# Swapping side chains on a nanobody against a DUF6894 protein

The surface this nanobody covers spans a helix, neighbouring strands and an acidic loop, with hydrophobic side chains lying among the charges. It belongs to a DUF6894 domain-containing protein from Rhizobiaceae. Every structure and effect described here is predicted, and none rests on a binding measurement.

Target sequence: MPRYYFQIVERNAVLDDLDGADVASLAEARREAERAIREIAAEHLKIERKLELTSIQIRDEAGDVVASVTYDEAMDDILP

Starting nanobody: DVQLVESGGGLVQPGGSLRLSCAASGDISSIDATGWYRQAPGKQRELVATITSDGDINYADSVKGRFTISRDNAKNTVYLQMNSLRPEDTAVYYCNAIIYPTPYIRVRYWGQGTLVTVSS

A model of the two together, with the target as the first chain:
């Protein structure tokens, strides 16, 4: 399985993914990033805290950004 | 967001003891694991100990039997008790919190670090 790294981009910070995950494809990695954004956003609404997340950048093992999933994409992206 | 503040570092002689504290604030209800890492000058940051929200504990081989990680849920604080300290334990010690929004994605937060120097 390919390994991808999910970098959390916030308004004033970037949180690196030291571990990565083995995911079947880039398309699945994008879906996992969308799910993560939704979970993080939902938790912030429950505790009434300001959301700092703007996107998740997906990097491959070479360190190249191969995809980026924004908050707007995750919230408006209804899967068929 | 999670904020982590380490304290308890200092200068100690070989064979001595220190207790490090990591106080967590912010979105702490979501924390799935907390751990201690250390980085000596010119070295890569290495894992020292972890404790999960379920209470599972893991230690690096180099510290087993000498270091003890524990958690006080009432204070939202994780401790590292360091006994029988050696010069090779000299490093900046970082607290790290992990949240798993999904099974595949880890969100890691780090403190600023606290310096431990073991020297005669």
């Amino acid at each position: 399985m390919p390994r991808y790294y999910f970098q959390i981009v916030e308004r004033n910070a970037v949180l690196d993914d030291l571990d990565g995950a083995d995911v079947a494809s880039l398309a699945e990695a994008r879906r996992e990033a969308e799910r993560a954004i939704r979970e993080i956003a939902a938790e912030h609404l429950k505790i009434e805290r300001k959301l700092e997340l703007t996107s998740i950048q997906i990097r491959d093992e070479a360190g190249d950004v191969v995809a980026s999933v924004t908050y707007d994409e995750a919230m408006d992206d209804i899967l068929p | 967001d999670v904020q982590l503040v380490e304290s308890g570092g200092g200068l100690v002689q070989p064979g001595g003891s220190l207790r490090l504290s990591c106080a967590a604030s912010g979105d702490i209800s979501s924390i799935d694991a907390t751990g201690w890492y250390r980085q000596a000058p010119g070295k890569q940051r290495e894992l020292v100990a972890t404790i999960t929200s379920d209470g599972d504990i893991n230690y690096a081989d180099s510290v087993k039997g000498r270091f003890t990680i524990s958690r006080d849920n009432a204070k939202n604080t994780v401790y590292l008790q360091m006994n029988s300290l050696r010069p090779e334990d000299t490093a900046v010690y970082y607290c790290n919190a992990i949240i798993y929004p999904t099974p595949y994605i880890r969100v890691r937060y780090w403190g600023q670090g606290t310096l431990v120097t073991v020297s005669s």

Numbering runs sequentially along each chain, without an antibody scheme. The binder starts out lying mainly on its CDR3 loop, which meets the target's helix (E32, R35, A36, I40), strands (F6, I8, L15) and loop (L18 to A21). Each round alters the incumbent, the best design so far. Swapped residues are always the binder's, and the residues they touch are the target's.

## Round 1: V107->I

V107 in CDR3 rests against target I8. Should we expect V107->I to leave binding intact, or change it?

It leaves predicted binding intact, so the incumbent stays. Isoleucine keeps I8 and also reaches I40, but the extra hydrophobic contact brings no clear gain.

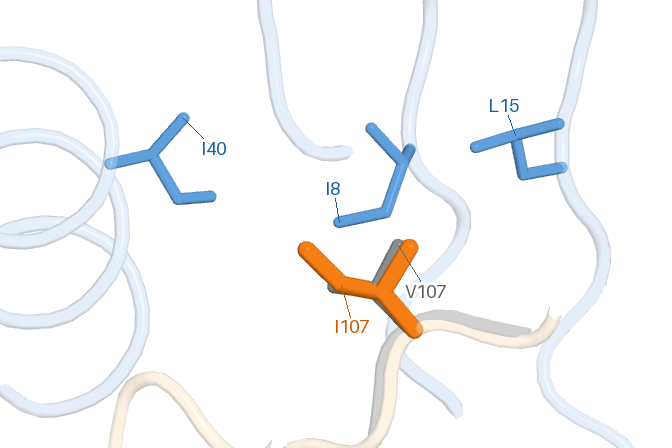
V107->I beside target I8, L15 and I40, with the old side chain gray, the new one orange and target residues blue. Dashes in these pictures mark polar contacts in a single prediction; the discussion ignores those that don't recur across predictions.

## Round 2: R108->W

R108 lies against target L18 and forms a salt bridge with D19. What does R108->W do to binding strength?

Predicted strength increases, and this becomes the incumbent. Tryptophan lies along target D17, L18 and D19 and hydrogen-bonds to D17, although binder R106 loses its packing against D19. A broad ring covering the loop seems worth more here than the salt bridge it replaces.

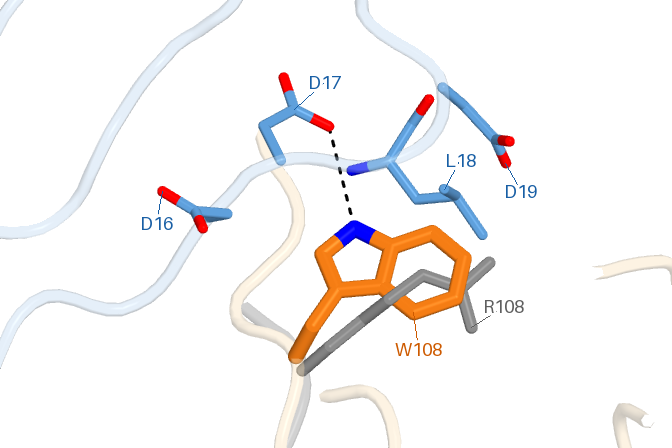
R108->W with target D16, D17, L18 and D19.

## Round 3: P103->E, I105->V, V107->I

P103 has no lasting target contact, I105 touches F6, E32, A33 and A36, and V107 meets I8. Is the triple variant a stronger binder than the incumbent?

Yes, it is predicted to be stronger, and all three swaps carry forward. E103 has no steady partner either, V105 keeps F6 and A36, and I107 shifts to I40. Binder R106 loses its bridge to target D19, and binder Y109 leaves L15. These contacts do not explain the gain, and no single swap can take the credit.

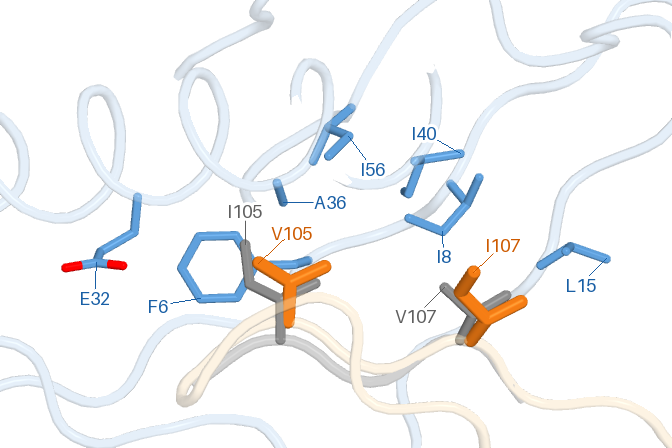
I105->V and V107->I among target F6, I8, L15, E32, A36, I40 and I56.

## Round 4: Y104->F, R106->T, I107->Y

Y104 sits against target A21 and E32, R106 hydrogen-bonds to the backbone of G20, and I107 touches I40. Should these swaps preserve binding, or change it?

They change predicted binding greatly for the worse and are dropped. The variant has no reliable placement on the target. Threonine may be too short to replace arginine, or tyrosine too bulky at 107, but the effects cannot be separated.

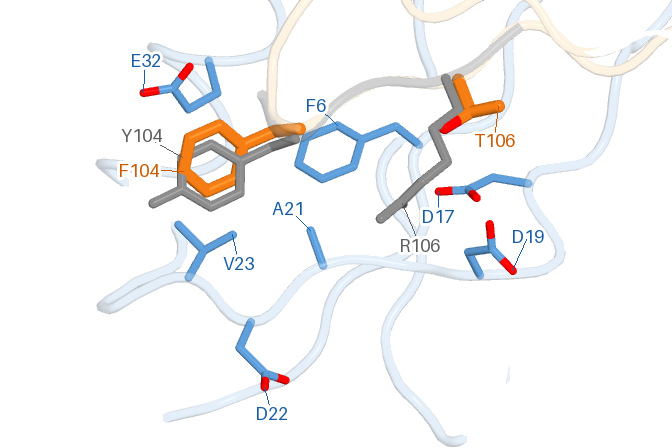
Y104->F and R106->T near target F6, D17, D19, A21, D22, V23 and E32.

## Round 5: Y104->F, R106->P, I107->K

The same residues change, starting again from Y104 on target A21 and E32, R106 on G20 and I107 on I40. How does this combination affect binding strength?

Computed strength decreases, and the incumbent stands. F104 adds V23, P106 touches D17, and K107 lies on I8 and L15 while bridging to E10. However, the G20 hydrogen bond disappears, as does binder D27's hold on target I47 and R49. Those losses may outweigh the new contacts.

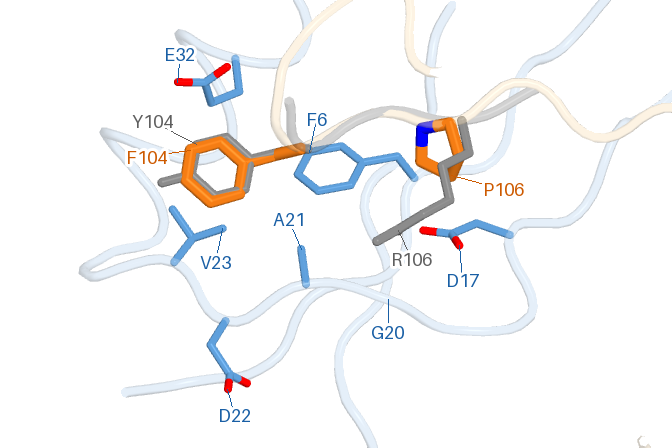
Y104->F and R106->P with target F6, D17, G20, A21, D22, V23 and E32.

## Round 6: Y104->R, R106->F

Y104 covers target A21 and E32, while R106 bonds to G20. Does exchanging them for arginine and phenylalanine make a stronger binder?

No, it is predicted to be far weaker and is discarded. No dependable binding arrangement emerges. Phenylalanine cannot supply a side-chain hydrogen bond to the loop, which may contribute.

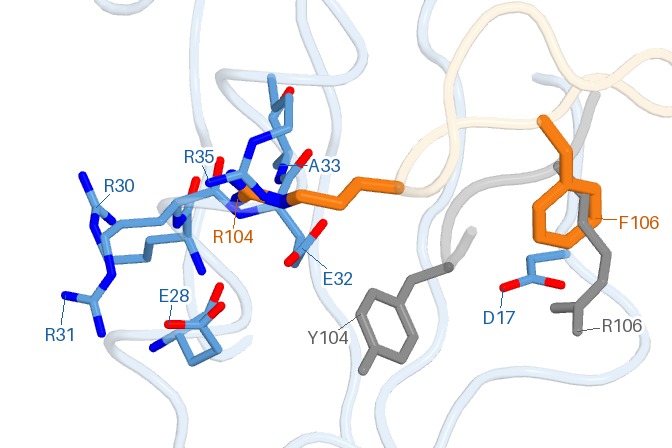
R106->F and Y104->R, laid onto the earlier design's pose, near target D17, E28, R30, R31, E32, A33 and R35.

## Round 7: S30->A

S30 in CDR1 only grazes target E43. Would we expect S30->A to disturb binding?

Modelled binding is about the same, so serine stays. Alanine makes no steady contact, and binder D27 slips off target I47. The serine hydroxyl apparently contributes little.

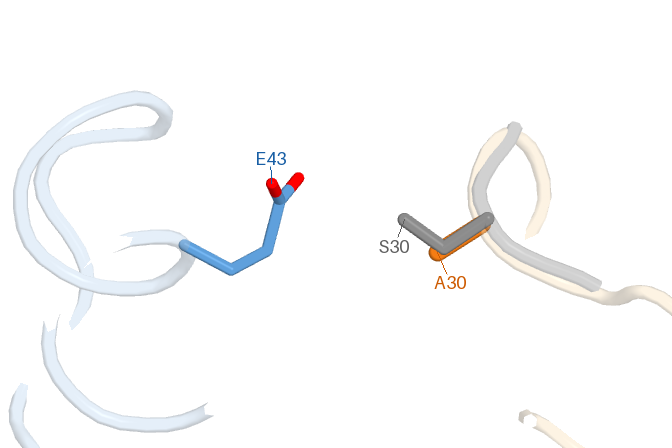
S30->A beside target E43.

## Round 8: D27->T, Y104->F

D27 in CDR1 touches target I47 and R49, forming a salt bridge with the latter, and Y104 meets A21 and E32. What is the impact of D27->T with Y104->F?

Predicted strength is essentially unaffected, and neither swap is kept. T27 touches R49 without the bridge, while F104 adds V23. Unless the effects cancel, both the bridge and the tyrosine hydroxyl are dispensable, so Y104->F probably does not account for the earlier setbacks.

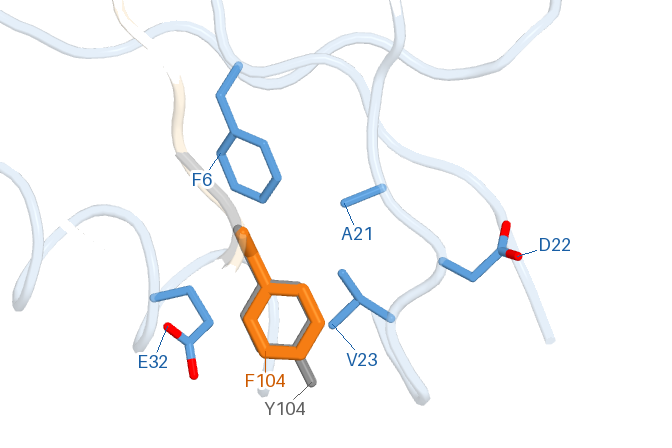
Y104->F with target F6, A21, D22, V23 and E32.

## Round 9: P101->K

P101 in CDR3 rests on I40 of the target helix. Is the P101->K variant a stronger binder than the incumbent?

Yes, the prediction is stronger, and it takes over. Lysine keeps I40 and reaches target E43 to form a salt bridge, plausibly because it pairs a hydrocarbon stem with a charged tip. Binder T102 gains a hydrogen bond to E32 and binder Y104 adds F6 and V23, while binder D27 loses packing on I47 and R49.

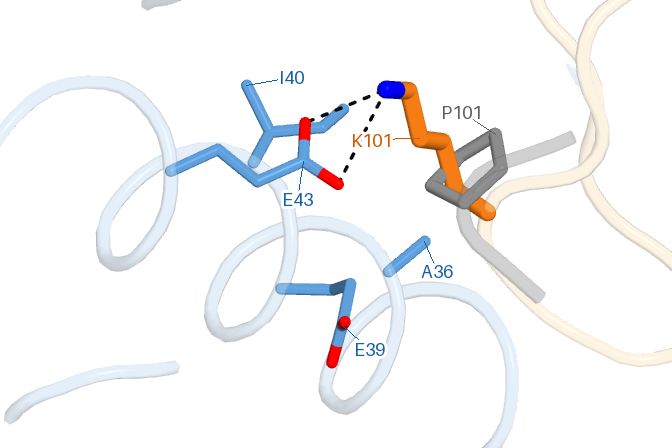
P101->K along target A36, E39, I40 and E43.

## Round 10: Y104->F, V105->I, R106->L

Y104 now touches target F6, A21, V23 and E32, and V105 sits on F6 and A36. R106 bridges to D17 and D19 while bonding to G20. Should these three swaps leave binding intact?

They are predicted to make it much worse, with no trustworthy docked structure, and are dropped. Phenylalanine and isoleucine have both been accommodated at these positions before, so suspicion falls on leucine, which cannot pair with the acidic loop.

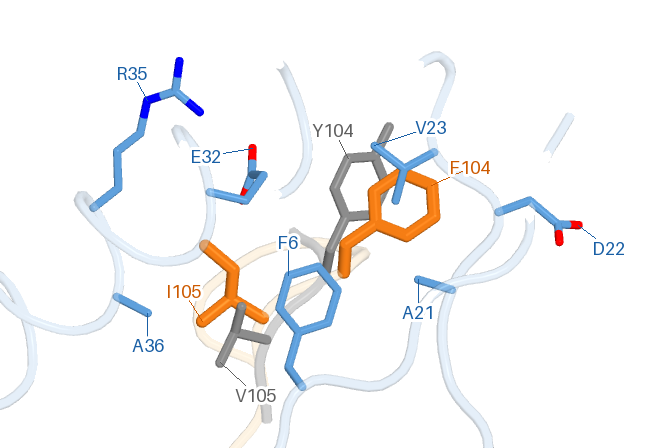
Y104->F and V105->I, laid onto the earlier design's pose, with target F6, A21, D22, V23, E32, R35 and A36.

## Round 11: T102->L, Y104->R, I107->L

T102 hydrogen-bonds to target E32 and lies against R35 and A36. Y104 spans F6, A21, V23 and E32, and I107 touches I8 and I40. What happens to binding strength when all three change?

It falls steeply in the prediction, and the incumbent remains. The complex is too uncertain for contacts to be read. Losing the threonine hydroxyl is one possible cause.

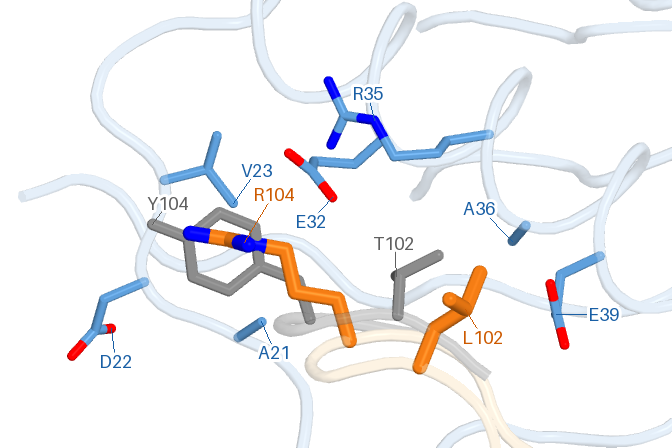
Y104->R and T102->L near target A21, D22, V23, E32, R35, A36 and E39.

## Round 12: E103->N, V105->F

E103 sits close to the like charge of target E32, and V105 nestles against F6 and A36. Does this pair of swaps give a stronger binder?

No, computed binding is far weaker, with no convincing placement, and the pair is rejected. Removing a repulsive charge would ordinarily help, so crowding by phenylalanine is the likelier, though unisolated, cause.

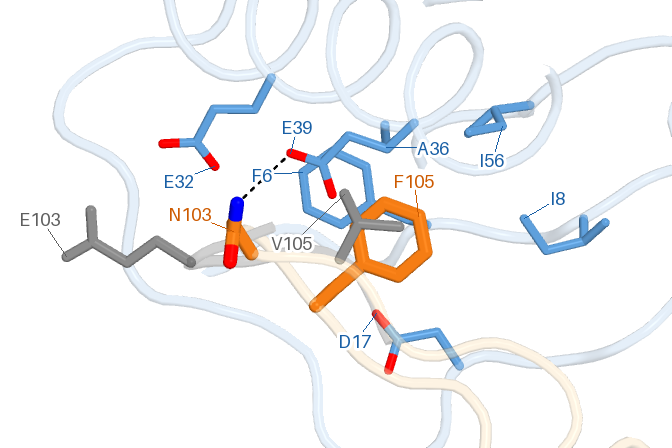
V105->F and E103->N with target F6, I8, D17, E32, A36, E39 and I56.

## Round 13: R106->Q

R106 holds target D17 and D19 through salt bridges and G20 through a backbone hydrogen bond. Should we expect R106->Q alone to change binding?

Yes, greatly for the worse in the model, so arginine stays. Glutamine merely brushes F6, I8, D17, D19 and G20. Binder Y37 also comes off target L18, and binder K101 loses packing on E43. Polarity without positive charge appears insufficient here.

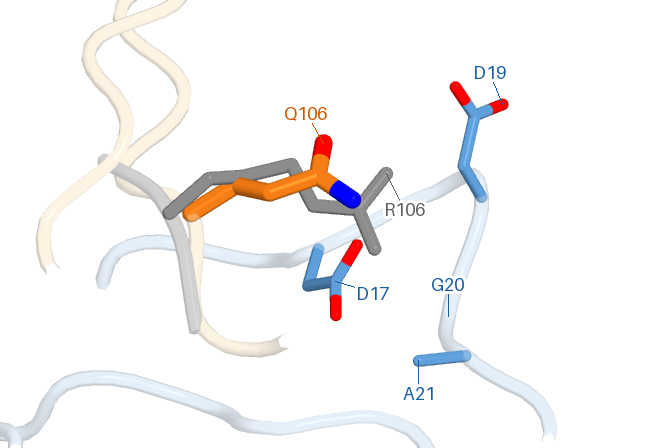
R106->Q beside target D17, D19, G20 and A21.

## Round 14: T102->I

T102 lies on target R35 and A36 and hydrogen-bonds to E32. How does T102->I affect binding strength?

Predicted strength drops sharply, no reliable pose remains, and threonine stays. Isoleucine branches like threonine but is larger and lacks the hydroxyl, suggesting that this spot needs small size, hydrogen bonding or both.

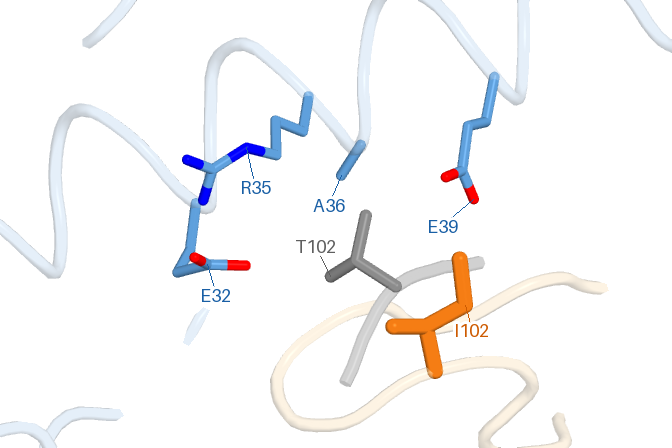
T102->I against target E32, R35, A36 and E39.

## Round 15: T102->K, Y104->R, R106->W

T102 and Y104 both meet target E32 and its surroundings, while R106 engages D17, D19 and G20. Is this triple variant stronger than the incumbent?

No, it is predicted to be far weaker and is set aside. Its position on the target is unresolved. It alters both 102 and 106, each sensitive alone, and extra positive charge near E32 evidently does not compensate.

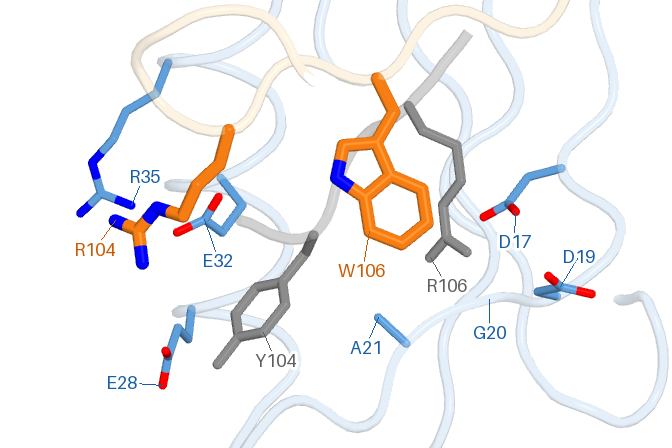
Y104->R and R106->W, laid onto the earlier design's pose, with target D17, D19, G20, A21, E28, E32 and R35.

## Round 16: R106->S

R106 reaches across to target D17, D19 and G20. Would R106->S keep binding intact, or change it?

It makes modelled binding much worse and is not retained. Serine only skims target I8. Binder T102 loses its bond to E32 and binder K101 its packing on E43, despite new contacts from binder R45 to L18 and binder W108 to D16. Losing the anchor at 106 seems to unsettle the rest of CDR3.

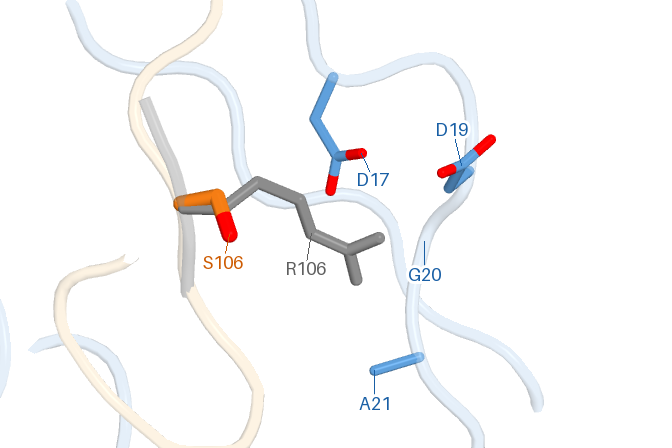
R106->S near target D17, D19, G20 and A21.

## Round 17: Y104->A, R106->K

Y104 covers target F6, A21, V23 and E32, and R106 binds D17, D19 and G20. What do Y104->A and R106->K together do to binding strength?

Predicted strength increases, and both are kept. A104 retains F6 and E32 and adds a backbone hydrogen bond to E32. K106 preserves the D17 bridge and G20 bond but gives up D19, while binder K101 trades packing on E43 for A36. Alanine may let the backbone settle closer while lysine maintains the anchor, though neither swap is tested alone.

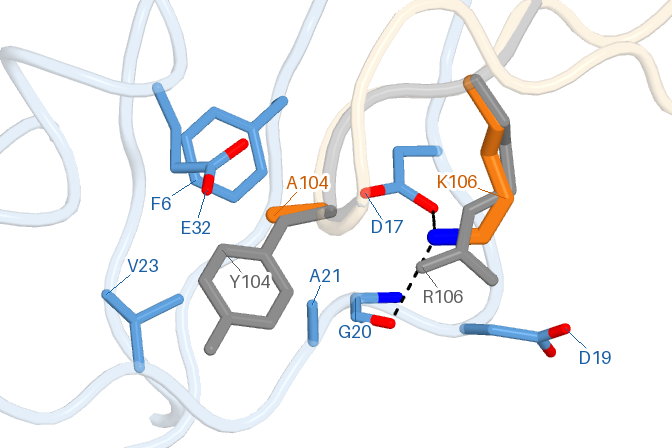
Y104->A and R106->K with target F6, D17, D19, G20, A21, V23 and E32.

## The resulting design

The round 17 variant is the best overall, with a confidently modelled interface and far better predicted binding than the start. It carries P101->K, P103->E, Y104->A, I105->V, R106->K, V107->I and R108->W.

Final nanobody: DVQLVESGGGLVQPGGSLRLSCAASGDISSIDATGWYRQAPGKQRELVATITSDGDINYADSVKGRFTISRDNAKNTVYLQMNSLRPEDTAVYYCNAIIYKTEAVKIWYWGQGTLVTVSS

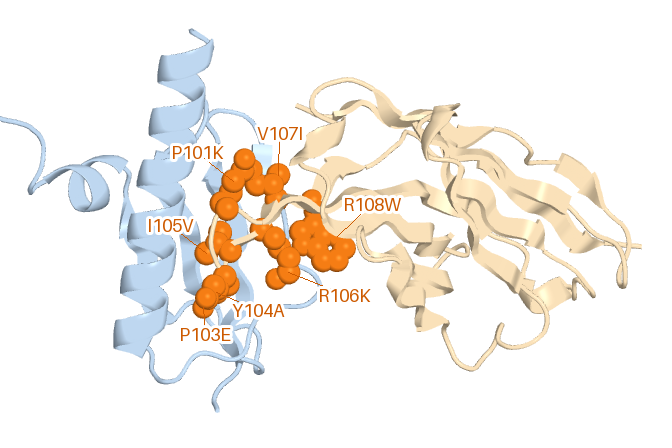
The whole final complex, with the target pale blue, the binder pale orange and side chains that differ from the start as orange spheres.

## What this target wants

The predictions favor an interface carried by CDR3. Against the target's acidic loop, they favor a long, positive side chain at binder 106, reaching D17 and the G20 backbone, and tryptophan at 108 across D17 to D19. Against the helix, they favor lysine at 101 for I40 and E43, and threonine at 102 for E32.

Between these anchors, modest hydrophobic side chains suit the models: valine at 105 on target F6 and A36, and valine or isoleucine at 107 near I8 and I40. Binder 104 needs no ring, at least alongside K106, and the CDR1 swaps tried matter little.

The predictions argue most clearly against an uncharged residue at 106 or isoleucine at 102. Arginine at 104 and aromatic rings at 105 or 107 also look unpromising, but appear only in company with other swaps.